# A minibinder and its variants against a Bacteroidota helix-turn-helix protein

The starting design was a 91-residue minibinder that laid five β-strands against the helices and loops of its target, a helix-turn-helix protein from Bacteroidota. All structures and outcomes described here came from computation, and none from experiment.

Target sequence: MPTFGETIKKFRKERQLPLRIVASYLDIDQAVLSKMEHNKRTATKEQVKKLAKYFETNEKELLILWISDRVVYEIKDEEFATDALKVAEEEIKYLTKKNGKK

Starting design: GELEVYNAFLYFYEKYTKKFTGEGFTLLAVDYSAKDKTLQLELENKDGNEVNVFAFYDTKKETFRVVILRITKATGEEEEEIFFVPLKDVQ

Structure prediction before any mutation:
Amino acid sequence: MPTFGETIKKFRKERQLPLRIVASYLDIDQAVLSKMEHNKRTATKEQVKKLAKYFETNEKELLILWISDRVVYEIKDEEFATDALKVAEEEIKYLTKKNGKK
Amino acid sequence: GELEVYNAFLYFYEKYTKKFTGEGFTLLAVDYSAKDKTLQLELENKDGNEVNVFAFYDTKKETFRVVILRITKATGEEEEEIFFVPLKDVQ
């Protein structure tokens, strides 16, 4: 499964766009966008939304991928990462159900 | 003037293309903009390691900021080098 960075690089390359053009749309340095594509710089949520609009792709799906990458980065080296994810999923369901009541 | 700046970008293109092809990289893409005063080279070797070279010209300071980003595919590690090269020192 490609990372968020790999996905935005793929979207840019498919459209034959240089780093310069996309970086300008985001109002960032070309080197920063390059780092983003290589998972060495985390995009802001606002930048992810701008990218989804720019590439005319599903914003929800791109945000989910971006969130997933951040979670994976935090836990990828942990022995019990997948078990922890199962516990975290249950906790999120509990919190979402609780907040949805009010 | 503007010709001198253009010739400086050509110098960076030739220098870094030669440098990195000599290290086993293949030039995949070049992006130059006279308007934005930027040059970007993208290179990759047979192991999937990547190099991006950026040159940004600051008209007021008459100086290039050159950024070299190296990514090792196997480890994901990044190495960044930043140089400031006055226009007068190019050539």

At the center, the binder's Phe54 rested against the target's Leu19, Gln30, Ala31 and Ser34. Around it, the binder's acidic side chains formed salt bridges with the target's basic ones: Asp31 and Asp36 with Arg20, Glu42 with Lys13, Glu50 with Lys9, and Glu80 with Lys35. Each variant was made from, and compared with, the current lead, initially the starting design. All mutations were in the binder.

## Tyrosine in place of Thr38

Tyrosine at this strand 2 position made the design far less likely to bind, by the model. Threonine had hydrogen-bonded to the target's Gln30, and the variant could not be placed reliably on the target. Tyrosine also has a hydroxyl, but its bulky ring probably carried it too far out.

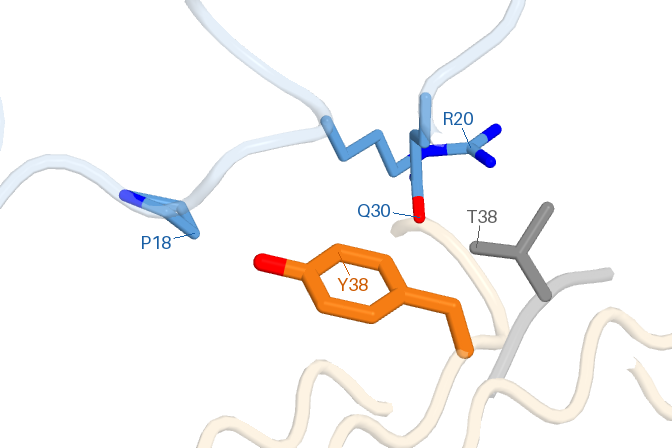
Tyrosine in place of Thr38, with the old side chain gray, the new one orange, and the target's Pro18, Arg20 and Gln30 blue. Only one of the repeated predictions is pictured each time, with dashes for its possible hydrogen bonds; the description keeps to bonds found in a majority of the models.

## Valine in place of Gln40

Valine, further along strand 2, brought a large predicted loss. Glutamine had leaned on the target's Leu19, whereas the variant had no dependable binding geometry. Although valine suits leucine chemically, it may have been too short to reach.

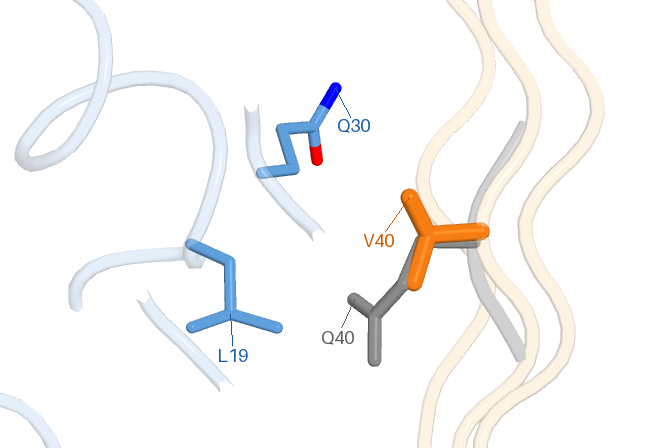
Valine in place of Gln40, near the target's Leu19 and Gln30.

## Isoleucine in place of Phe54

The model judged binding far less likely with isoleucine here in strand 3. Phenylalanine had spanned the target's Leu19, Gln30, Ala31 and Ser34, and without it the complex became uncertain. A smaller, branched side chain presumably could not cover that patch as a flat ring did.

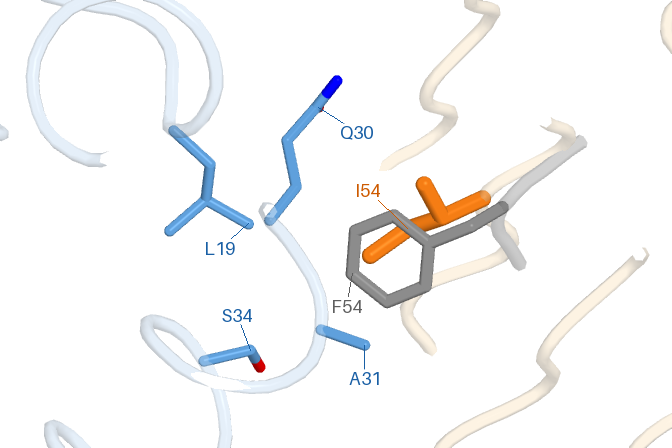
Isoleucine in place of Phe54, with the target's Leu19, Gln30, Ala31 and Ser34.

## Threonine in place of Glu50

A large predicted loss followed this strand 3 mutation. Glutamate had paired with the target's Lys9 while touching and hydrogen-bonding to His38. The variant gave no trustworthy pose, and threonine likely lacked both the charge and the reach for those interactions.

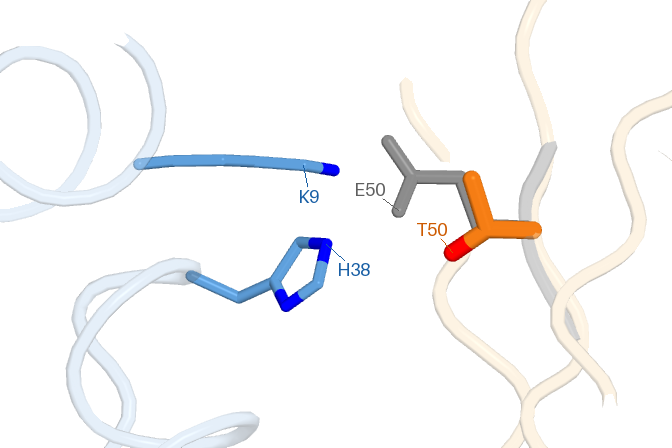
Threonine in place of Glu50, overlaid on the earlier design's pose, with the target's Lys9 and His38.

## Aspartate in place of Ser33

With aspartate at this strand 1 position, the design was predicted to be much less likely to bind. Serine had sat against the target's Arg20, and no convincing complex emerged for the variant. An acid beside arginine can look attractive, but the binder's Asp31 and Asp36 already engaged it, so another may have crowded like charges together.

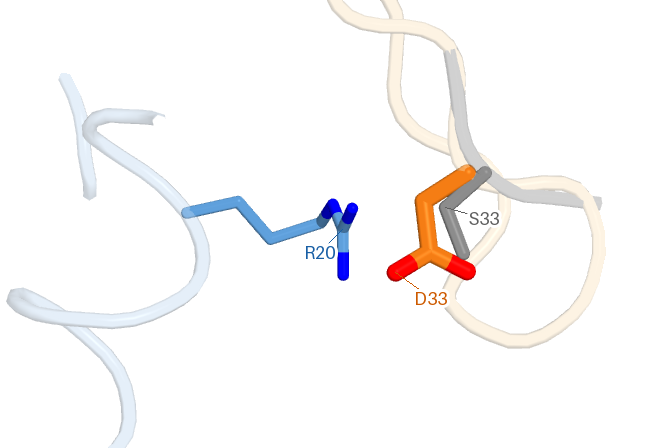
Aspartate in place of Ser33, overlaid on the earlier design's pose, with the target's Arg20.

## Asparagine in place of Gln91

Asparagine at the binder's C-terminus gave a predicted gain, and this variant became the current lead. Neither amide made lasting contact with the target, so the contacts did not explain the result.

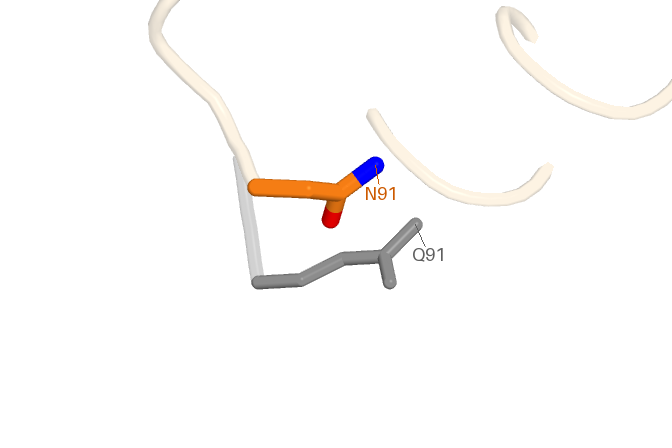
Asparagine in place of Gln91, with no target residue near enough to draw.

## Asparagine in place of Gln40

The same shortening at position 40 caused a large predicted loss. Glutamine's contact with the target's Leu19 gave way to an uncertain pose. Asparagine kept the amide yet fared as poorly as valine, suggesting that length mattered here.

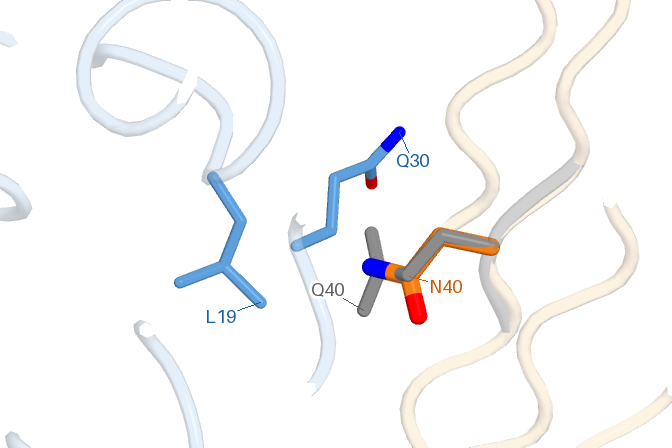
Asparagine in place of Gln40, overlaid on the earlier design's pose, with the target's Leu19 and Gln30.

## Tyrosine in place of Phe54

Adding a hydroxyl to the central ring left the design far less likely to bind, by the model. The variant could not be positioned with confidence. Phenylalanine's seat among the target's Leu19, Gln30, Ala31 and Ser34 may have left little room for an extra polar group.

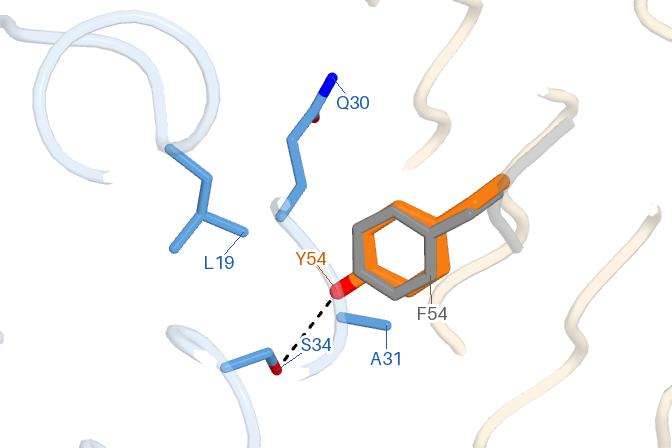
Tyrosine in place of Phe54, with the target's Leu19, Gln30, Ala31 and Ser34.

## Lysine in place of Asp31

Reversing this strand 1 charge produced a steep predicted loss. Aspartate had nestled against the target's Pro18 and Arg20, forming a salt bridge with the latter. Lysine yielded no reliable arrangement, probably because it turned attraction to the arginine into repulsion.

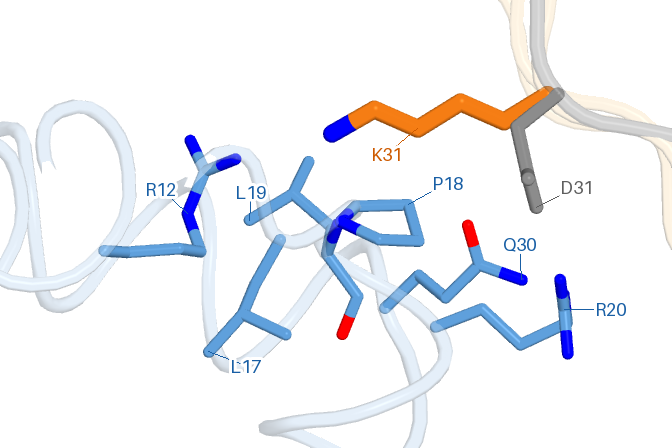
Lysine in place of Asp31, overlaid on the earlier design's pose, with the target's Arg12, Leu17, Pro18, Leu19, Arg20 and Gln30.

## Aspartate in place of Glu77

By the model, the shorter acid in strand 5 made binding more likely, and it joined Asn91 in the current lead. Both acids only grazed the target's Lys40, leaving the reason unclear.

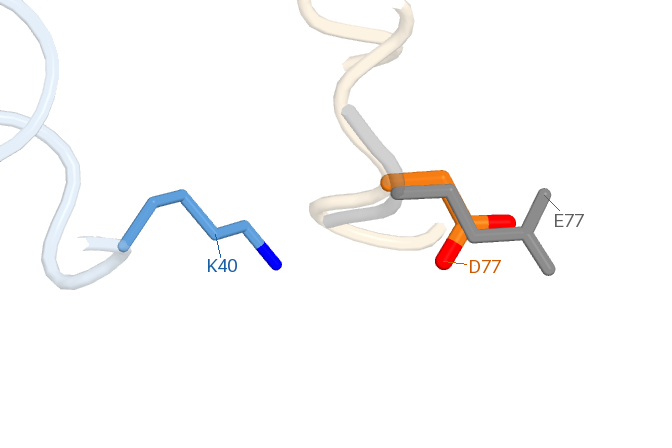
Aspartate in place of Glu77, near the target's Lys40.

## Histidine in place of Leu69

Histidine in strand 4 led to a large predicted loss. Leucine had lain against the target's Ala31 and Lys35; histidine kept the Lys35 contact and hydrogen-bonded to Ser34. The binder also shifted, so that its Asp31 no longer packed against the target's Arg20, nor its Glu78 against Lys35. The new hydrogen bond apparently did not repay the disturbed fit.

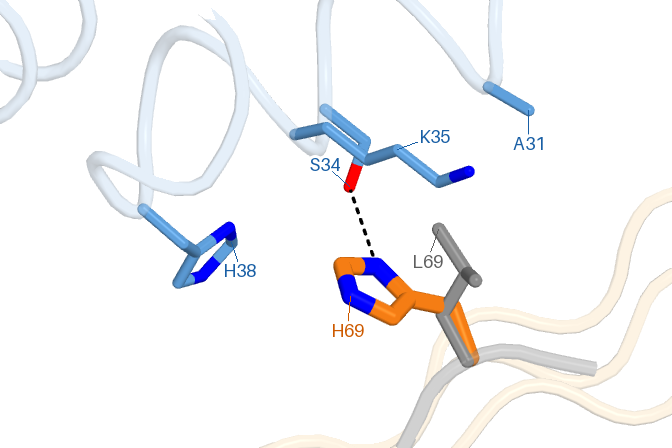
Histidine in place of Leu69, with the target's Ala31, Ser34, Lys35 and His38.

## Glutamine in place of Glu78

Removing this strand 5 charge left predicted binding about the same, and the mutation was not kept. Glutamate had touched the target's Lys35 and Lys40, while glutamine touched only Lys40. Despite the neighboring lysines, the negative charge seemed to contribute little.

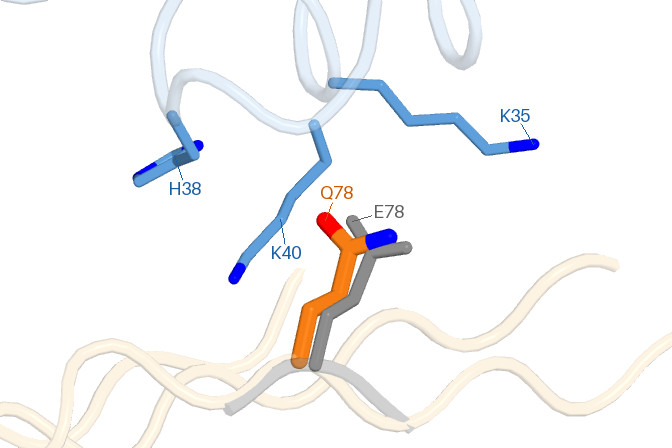
Glutamine in place of Glu78, with the target's Lys35, His38 and Lys40.

## Leucine in place of Glu78

Leucine at the same position brought a predicted gain and entered the current lead alongside Asp77 and Asn91. Like glutamate, it lay against the target's Lys35 and Lys40. Lysine carries its charge at the end of a hydrocarbon stem, and a nonpolar partner plausibly suited those stems better.

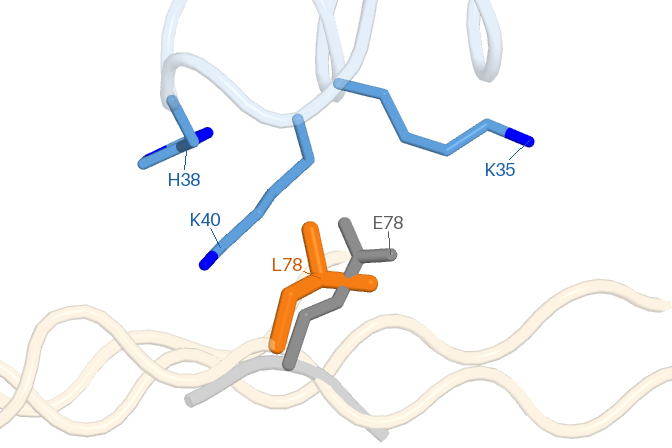
Leucine in place of Glu78, with the target's Lys35, His38 and Lys40.

## Glutamine in place of Asn91

Restoring the original terminal residue made no appreciable difference to the prediction, so Asn91 stayed. Neither residue engaged the target consistently. The earlier gain here may therefore have depended on the rest of the sequence, or reflected variation between predictions.

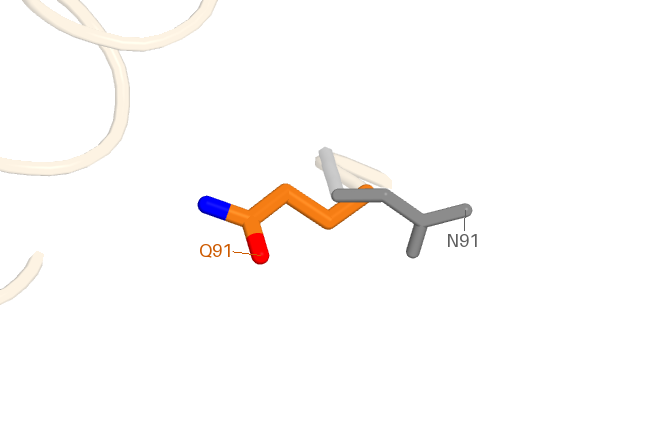
Glutamine in place of Asn91, with no target residue near enough to draw.

## Tyrosine in place of Phe54, with Asp77 and Leu78 present

On the updated lead, tyrosine again made binding far less likely, by the model. This time its contacts could be read: the ring still met the target's Leu19, Gln30 and Ala31, and a hydrogen bond replaced the packing against Ser34. However, the binder's Gln40 lost contact with the target's Leu19, and its Leu78 with Lys35. Accommodating the hydroxyl seemed to cost packing elsewhere.

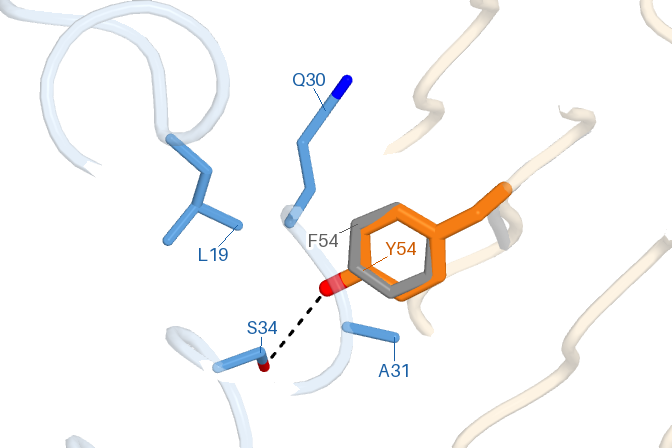
Tyrosine in place of Phe54, among the target's Leu19, Gln30, Ala31 and Ser34.

## Aspartate in place of Asn45

The prediction was essentially unchanged by this strand 2 mutation, which was not carried forward. Neither side chain stayed in touch with the target, so the added charge presumably had no partner there.

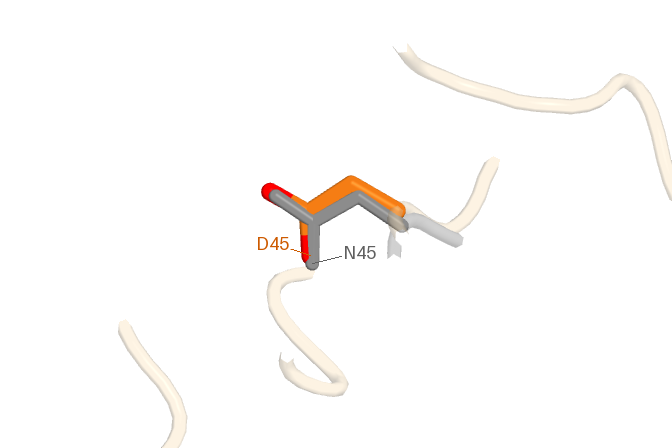
Aspartate in place of Asn45, with no target residue near enough to draw.

## Valine in place of Leu78

The valine variant was about as likely to bind, by the model, and the current lead retained leucine. Valine kept leucine's contact with the target's Lys40 but not with Lys35. Meanwhile, the binder's Glu80 gained packing against Lys35, and its Gly76 lost a backbone hydrogen bond to Lys40. These changes may have roughly balanced.

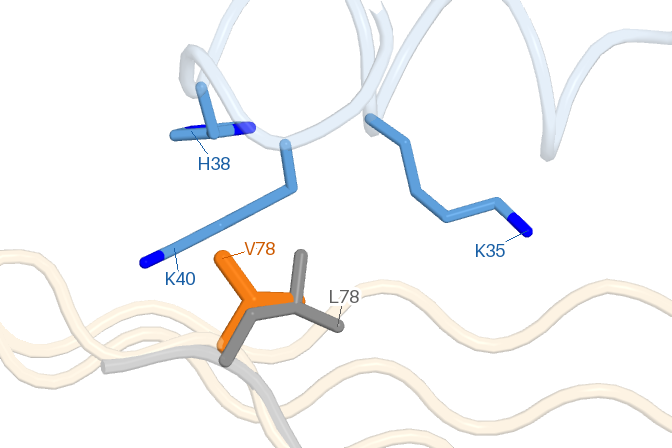
Valine in place of Leu78, with the target's Lys35, His38 and Lys40.

## Isoleucine in place of Phe56

Replacing this strand 3 ring gave neither a clear predicted gain nor a loss, and phenylalanine remained. In the current lead it rested on the target's Gln30, whereas isoleucine merely brushed Asp29. This ring appeared much less important than Phe54, where the same substitution had been costly.

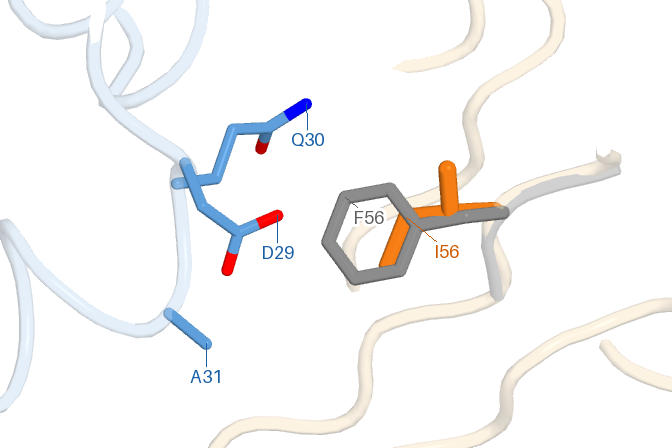
Isoleucine in place of Phe56, with the target's Asp29, Gln30 and Ala31.

## Methionine in place of Glu80

Methionine at this strand 5 position resulted in a large predicted loss. It lay against the target's Lys35 but could not reproduce glutamate's salt bridge. The same lysine thus seemed to favor a nonpolar neighbor at binder position 78 and a charged partner at position 80.

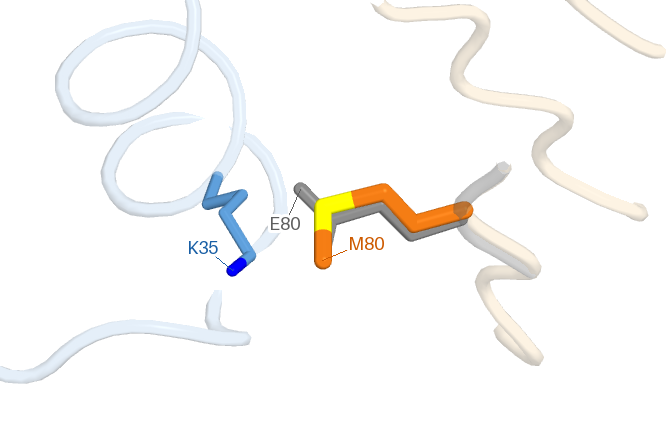
Methionine in place of Glu80, beside the target's Lys35.

## The resulting design

The best design overall carried aspartate in place of Glu77, leucine in place of Glu78 and asparagine in place of Gln91. By the model, it was far more likely to bind than the starting design, and its interface was predicted with confidence.

Final sequence: GELEVYNAFLYFYEKYTKKFTGEGFTLLAVDYSAKDKTLQLELENKDGNEVNVFAFYDTKKETFRVVILRITKATGDLEEEIFFVPLKDVN

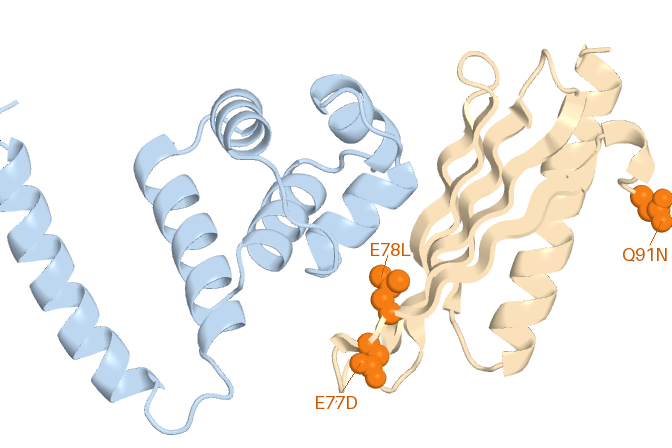
The whole final complex, with the target pale blue, the binder pale orange, and side chains that differ from the start as orange spheres.

## What this target wants from a binder

The predictions favored a closely fitted center: phenylalanine at binder position 54, glutamine at 40 reaching the target's Leu19, threonine at 38 hydrogen-bonding to Gln30, and leucine at 69 against Lys35. Position 56 tolerated isoleucine as well as phenylalanine.

Around that center, they favored acids at binder positions 31, 50 and 80, paired with the target's Arg20, Lys9 and Lys35. The binder's Asp36, Glu42 and Arg65 also formed salt bridges, to Arg20, Lys13 and Asp29 respectively, but were never varied. At position 78, a nonpolar side chain was preferred, with leucine and valine about equal. The gains at 77 and 91 had no clear structural explanation and offered no general rule.

The changes to avoid, by the model, were shortening position 40, putting a bulky ring at 38, adding an acid at 33, and removing or reversing the charges at 31, 50 and 80. Isoleucine or tyrosine at 54 and histidine at 69 were also disfavored, even where they offered a new hydrogen bond to the target's Ser34.